Changes to a minibinder against a Helicobacter cytochrome P460 domain-containing protein

The target, a cytochrome P460 domain-containing protein from an unclassified Helicobacter: MCALSAACLLGICALQAQDSTLDSASTMEHLSFPHDYKNGVMYASIKRGNVIEDICAQKADIKALQTDGKLPELTTITMEEYANNGGVRGQLNRYIIMQKRDKKWRFEAFNADKRLNTAENTNRCLSCHTSSLSGEDIVFTLDSMRNLRK

The starting binder, 73 residues long: SEMEEIMEMIMKLKKLLKKMRENGLEDPEEQKEFRKLYKKLKKMMRDYAKKAGDPDLYNKLQDFMLEKIGIGL

This is the structural model for those sequences.
Amino acid sequence: MCALSAACLLGICALQAQDSTLDSASTMEHLSFPHDYKNGVMYASIKRGNVIEDICAQKADIKALQTDGKLPELTTITMEEYANNGGVRGQLNRYIIMQKRDKKWRFEAFNADKRLNTAENTNRCLSCHTSSLSGEDIVFTLDSMRNLRK
Amino acid sequence: SEMEEIMEMIMKLKKLLKKMRENGLEDPEEQKEFRKLYKKLKKMMRDYAKKAGDPDLYNKLQDFMLEKIGIGL
């Protein structure tokens, strides 16, 4: 009776200590794939040579941009990249997301199966955006969201 | 024409971005010039769309500009 009780309490204490180490892992560099992104709005579709980029954001974030003049913290913008077959979408190649965190934007690439693509150089994404745009919301398609009619 | 001026500015920005990429996107003077011209181009497109009275025209011009310059997202 006492041995079983002591073993159970020690097991619980070990799990609580493990919880604190799991909290430190939450500071990892990578962003999670936004699995619910399709609940949002496809607000832009850009044909760029061999690819078509369909760009999505959540309706609430678009409305906040329209009323407040800036995108809220944790806004996630998701790009689906398709092959461009003479103006028609082909194979889905990959996803790129950008997410607003602490008034800065972070980029992440995912394969078509939604797994993280660690080989992609997302610093290139950030460099182009920050070099080309000013202000807090470094989104080339920002006006597309701003002008979206309900 | 005003549309010819818009198209000329789009081509100017395309050329500048190509130069910026060849220089590693690290030159602050090129960055400053691009941002200035990009802001000016957006104003030109907004003014043109307003004068034409077509609320969808600005977004069409922006999409065309992004496609020609070769930038997205």

The site includes a target helix at S127–S132, another bearing D143, S144 and N147, the loop between them with L133 and F140, and strands carrying S45–R48, E53, I55, I77 and M98. The binder meets it with three helices, a connecting loop and its C-terminal tail. All structures and binding outcomes here are computed, not measured.

Trial 1 is R35->I/K42->G, in the binder's second helix. R35 hydrogen-bonds to the target backbone at T130 and S131, and K42 forms a salt bridge with target D143. The variant's predicted binding falls far below that of the starting design, the running best. I35 lies against target S132, L133 and S134, and G42 makes no lasting contact. Hydrogen bonds that appear elsewhere apparently cannot replace the lost polar links.

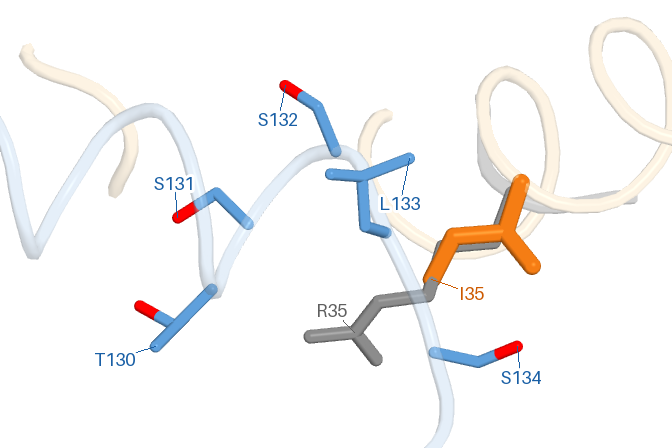
R35->I beside target T130–S134, with the old side chain gray, the new one orange and target residues blue. Throughout, dashed lines are the polar contacts of just the one model drawn; the text goes by what most predictions agree on, which may be fewer bonds.

Trial 2 is F34->M/E67->D. F34, in the second helix, rests on target S132, while E67, in the third, touches target K47 and hydrogen-bonds to its backbone. The modelled bond with the target is much weaker than in the running best. Both new residues keep their neighbours, but D67 loses the hydrogen bond, probably because aspartate is shorter. Binder L25 and R35 also lose contacts with target S131.

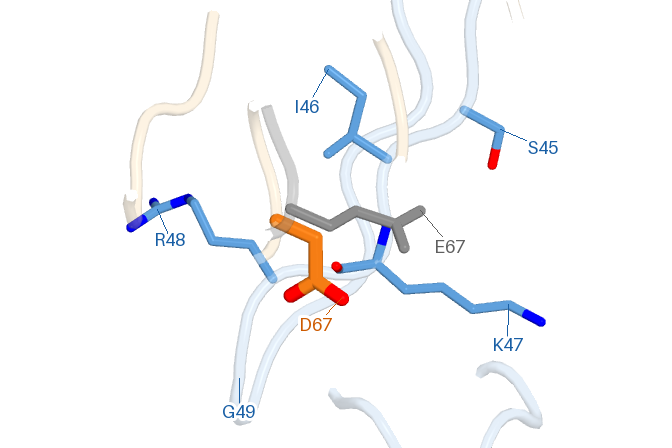
E67->D beside target S45–G49.

Trial 3 is F34->N/Q62->I, replacing the ring on target S132 and a third-helix hydrogen bond to target S144. Interaction is predicted to be strongly disfavoured. N34 hydrogen-bonds to target S131 and S132, but I62 only grazes F140 and S144, and binder M20 and L25 come away from S131. The F34 ring may help hold this region in shape.

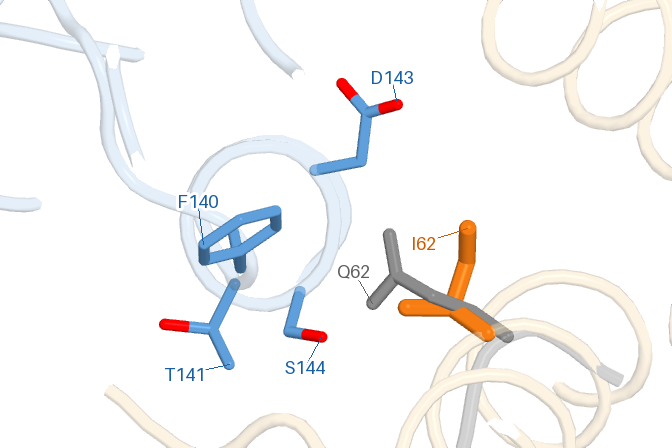
Q62->I with target F140, D143 and S144.

Trial 4 is Q31->K/K42->L. Q31, in the second helix, hydrogen-bonds to target S131, and K42 pairs with D143. The binder is expected to show a large loss in affinity. K31 touches S131 without the hydrogen bond, and uncharged L42 hardly reaches D143. Either loss could be responsible.

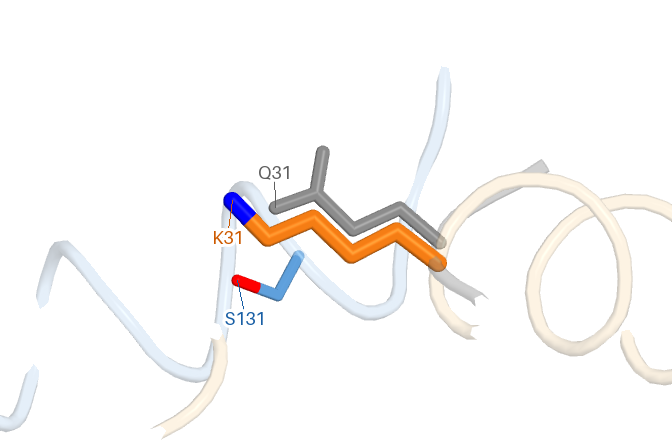
Q31->K beside target S131.

Trial 5 is L17->Y/P55->V. L17, in the first helix, brushes target C128 and S132, and P55, just before the third helix, brushes target R149. Predicted binding greatly underperforms the running best. The variant has no reliable placement on the target, and the faint original contacts do not explain why.

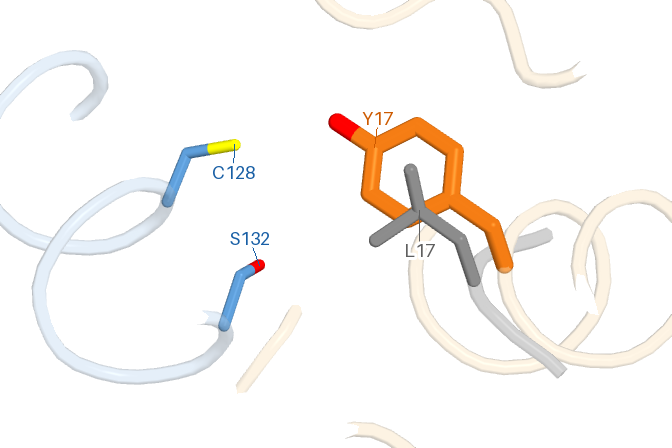
L17->Y near target C128 and S132.

Trial 6 is L25->F/Q62->D. L25, in the loop after the first helix, covers target S127, C128 and S131, with a backbone hydrogen bond to S131. Q62 hydrogen-bonds to target S144. The computed bond is stronger than in the running best, and both changes carry forward. F25 covers the same residues, though neither hydrogen bond survives and D62 sits near the like charge of target D143. A broader ring on the helix is a plausible source of the gain, but the two effects cannot be separated.

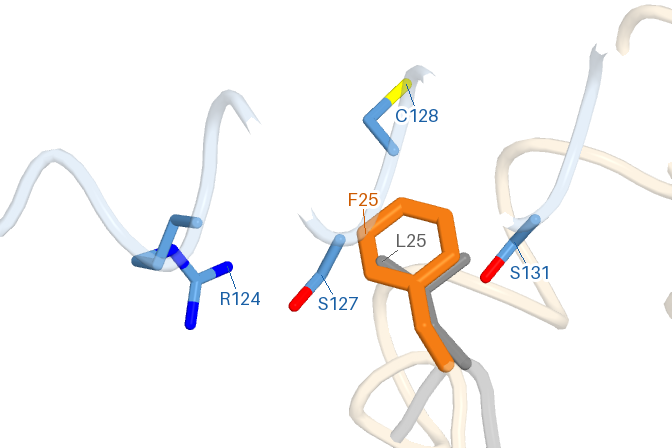
L25->F with target R124, S127, C128 and S131.

Trial 7 is K42->W/N59->Q. K42 pairs with target D143, and N59, in the third helix, hydrogen-bonds to target N147. Interaction is expected to be heavily disfavoured relative to the new running best. No dependable binding arrangement emerges. Tryptophan cannot form the salt bridge, and a longer amide may fit N147 poorly.

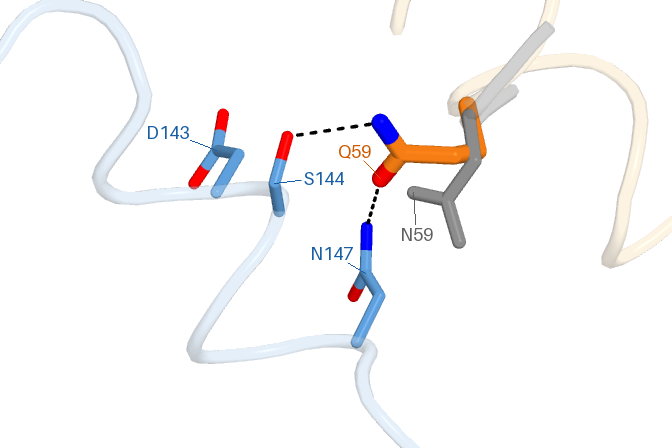
N59->Q near target D143, S144 and N147.

Trial 8 is E67->Y/I71->W. E67 lies on target I46 and K47 and bonds to the K47 backbone, while I71, in the tail, rests on target F140. The binder shows a predicted loss in affinity. W71 keeps F140 and reaches S132, but Y67 only skims K47. As with aspartate, the missing backbone hydrogen bond is a likely cost.

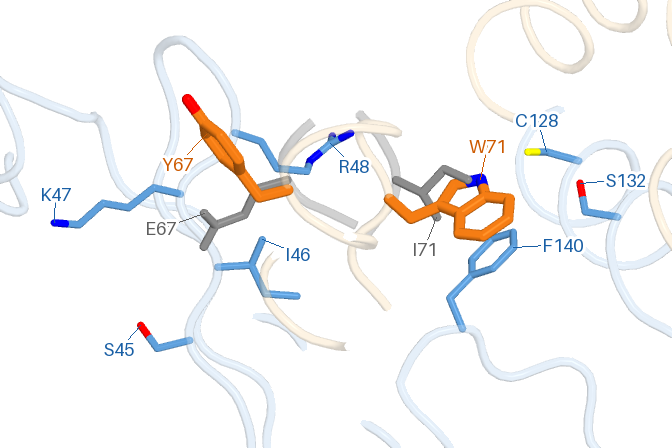
I71->W/E67->Y with target S45–R48, C128, S132 and F140.

Trial 9 is L17->H/L73->M. L17 barely reaches target C128 and S132. L73, the binder's terminal residue, sits against target M98, F107 and H129, with backbone hydrogen bonds to E53, F140 and T141. Modelled binding outperforms the running best, and both changes are kept. H17 hydrogen-bonds to S132, and M73 settles among I55, I77, M79, I96, I97 and M98, still paired with the F140 backbone. A polar partner for the serine and a long, flexible chain in the hydrophobic pocket could each contribute.

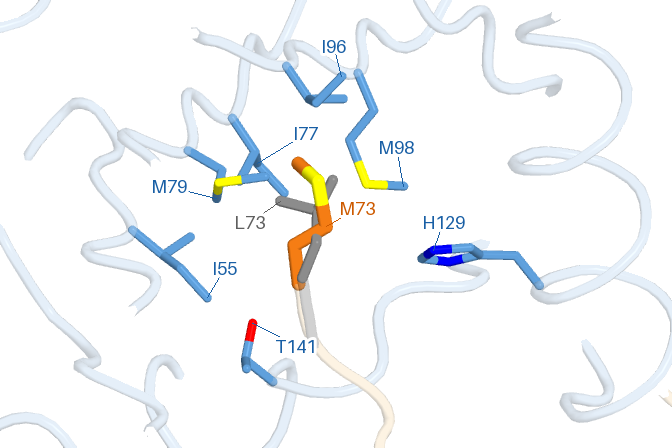
L73->M among target I55, I77, M79, I96 and M98.

Trial 10 is G70->D/M73->V, both in the tail. The G70 backbone hydrogen-bonds to target R48, and M73 occupies the pocket. The predicted bond is weaker than in the running best. D70 trades the backbone bond for a salt bridge with R48, while V73 retains only I55 and loses the F140 pairing. Valine is probably too short for the pocket.

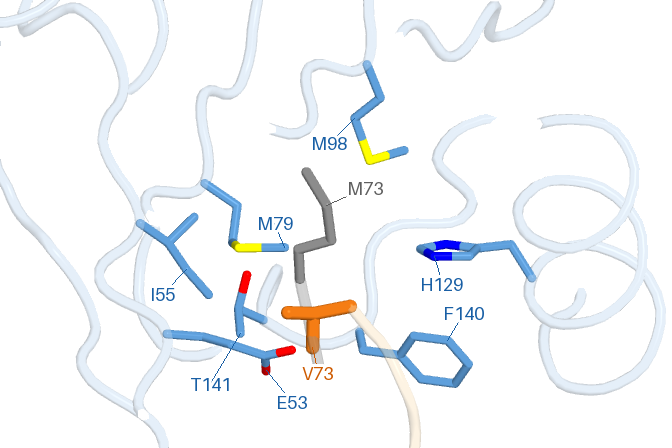
M73->V with target I55, M79, M98 and F140.

Trial 11 is K42->F/D63->F. K42 pairs with target D143, and D63, in the third helix, leans on target I46. Interaction is computed to be disfavoured. F63 spreads over target A44 and I46, but F42 scarcely meets D143. The extra nonpolar contact seems not to repay the lost salt bridge.

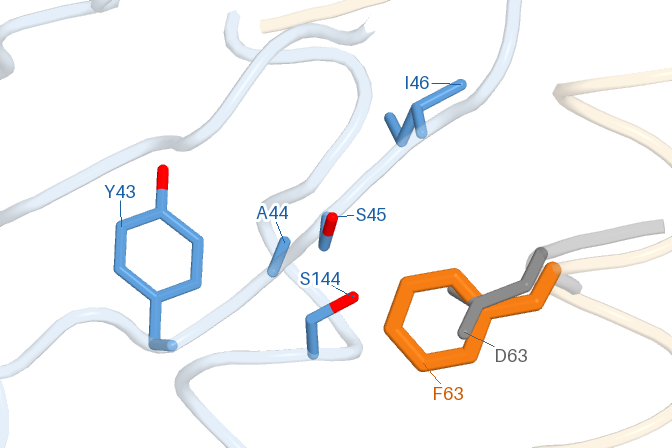
D63->F beside target A44, S45 and I46.

Trial 12 is K42->E/M73->L, altering the partner of target D143 and the pocket residue. The binder is predicted to suffer a large loss in affinity. Its position on the target is uncertain. Leucine occupies the pocket in earlier designs, so suspicion falls mainly on E42, which would repel D143.

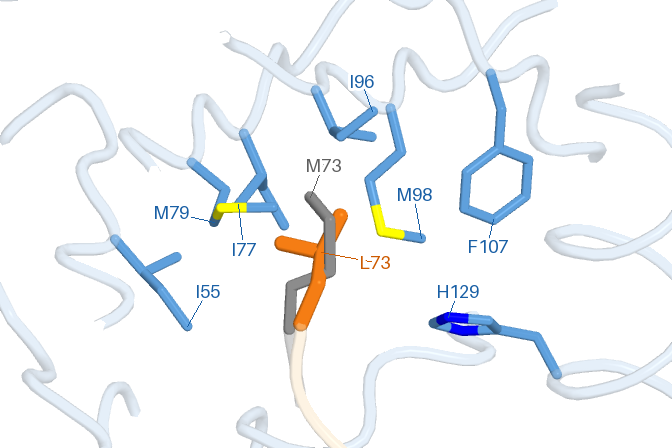
M73->L with target I55, I77, M79, I96 and M98.

Trial 13 is H17->F/I71->L. H17 hydrogen-bonds to target S132, and I71 rests on target F140. Expected binding falls far short of the running best. The variant cannot be placed with confidence, so no new contacts can be read. Phenylalanine cannot keep the hydrogen bond, and the similar result with tyrosine hints that position 17 has little room for a larger ring.

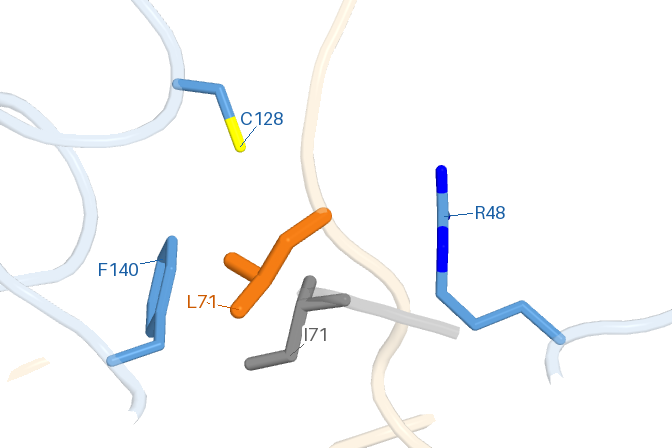
I71->L, overlaid on the running best's pose, with target R48, C128 and F140.

Trial 14 is G72->V/M73->I. G72, in the tail, passes lightly by target R48, E53, H129 and F140, and M73 fills the pocket. The modelled bond is far weaker than in the running best. V72 presses on R48, which loses its hydrogen bond to binder G70. I73 keeps I55, M79 and M98 but loses the F140 backbone pairing. Residues branched so near the backbone probably distort the tail.

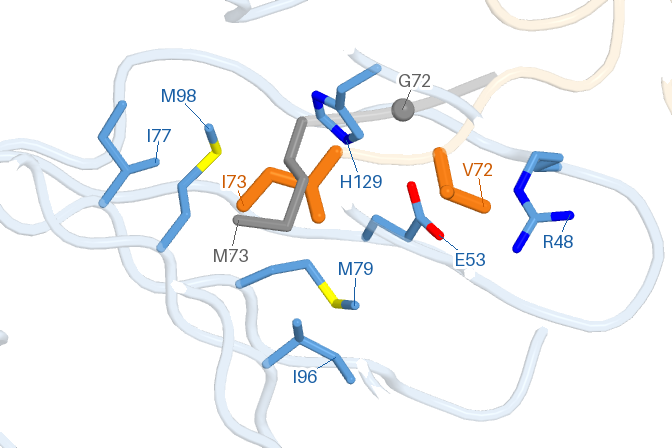
M73->I/G72->V with target R48, E53, M79 and M98.

Trial 15 is D63->Q/I71->L. D63 leans on target I46, and I71 on target F140. Interaction is predicted to be favoured, and this variant becomes the running best. Q63 keeps I46 and adds a hydrogen bond to the target's S45 backbone, while L71 stays on F140. The longer, neutral amide is the more visible explanation, though it is not tested alone. Leucine's presence here also points to H17->F as the likelier problem in trial 13.

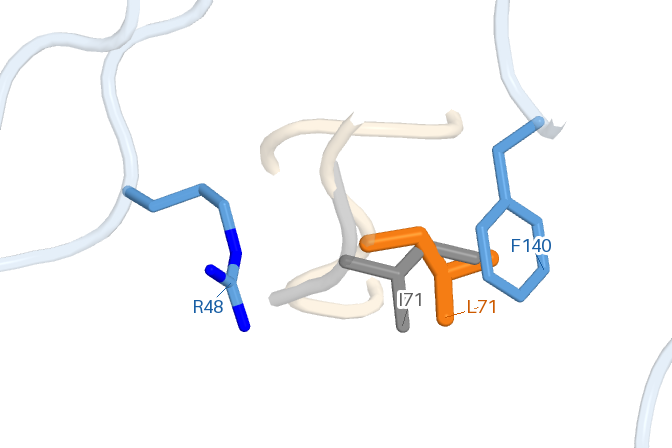
I71->L with target R48 and F140.

Trial 16 is Q31->H/M73->Y. Q31 hydrogen-bonds to target S131, and M73 lies in the pocket. The binder shows about the same predicted affinity as the running best, and neither change is kept. H31 preserves the hydrogen bond. Y73 keeps the F140 pairing and much of the pocket, giving up I77, I97 and the T141 hydrogen bond while reaching F107 and H129. Both appear to do much the same job as the residues they replace.

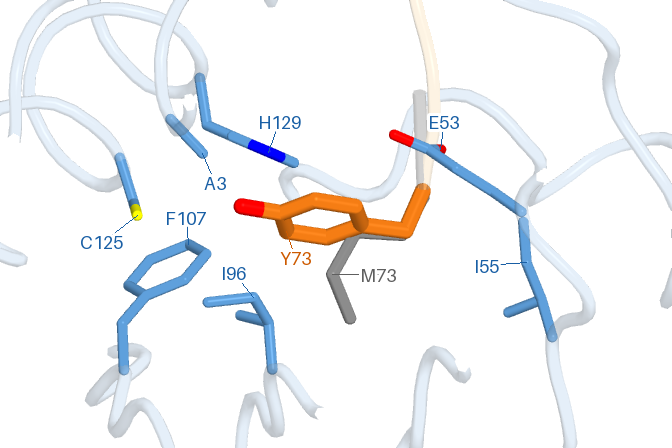
M73->Y with target I55, I96, F107 and H129.

The overall best comes from trial 15. It carries L17->H/L25->F/Q62->D/D63->Q/I71->L/L73->M and is predicted to bind far better than the start, with a confidently modelled interface.

Its sequence: SEMEEIMEMIMKLKKLHKKMRENGFEDPEEQKEFRKLYKKLKKMMRDYAKKAGDPDLYNKLDQFMLEKIGLGM

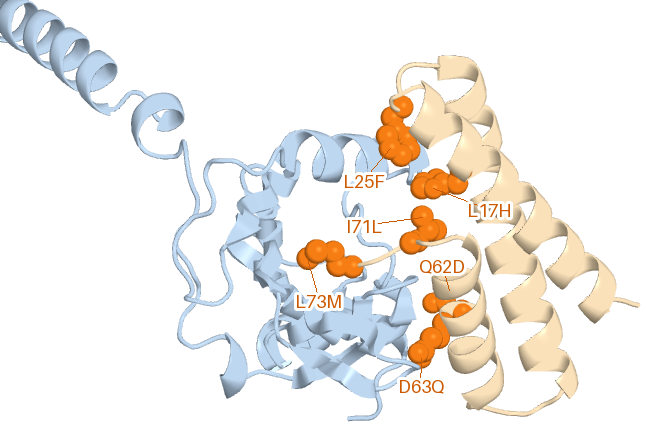
The final complex, with the target pale blue, the binder pale orange and the changed side chains as orange spheres.

Since every change comes paired with another, the lessons for single positions are inferences. The predictions favour a long hydrophobic residue at binder position 73, methionine or possibly tyrosine, in the pocket around target I55, M79, I96 and M98, with its backbone paired to F140. They favour keeping G70 and G72 and placing an aliphatic residue at 71 on F140. Valine and isoleucine at 73 appear only in poorer variants.

Along the target's S127–S132 helix, the predictions favour phenylalanine at binder positions 25 and 34, histidine at 17 rather than a larger ring, glutamine or histidine at 31, and R35 to bond with the backbone. At the target's S45–K47 strand, they favour polar side chains long enough to reach the backbone, as binder Q63 and E67 do. Near the other helix, they favour keeping binder Y58 on D143, N59 on N147 and, most consistently, a positive charge at 42. Every variant that removes K42 has weaker predicted binding, so neutral or acidic residues there are best avoided, even though an acid is tolerated at 62.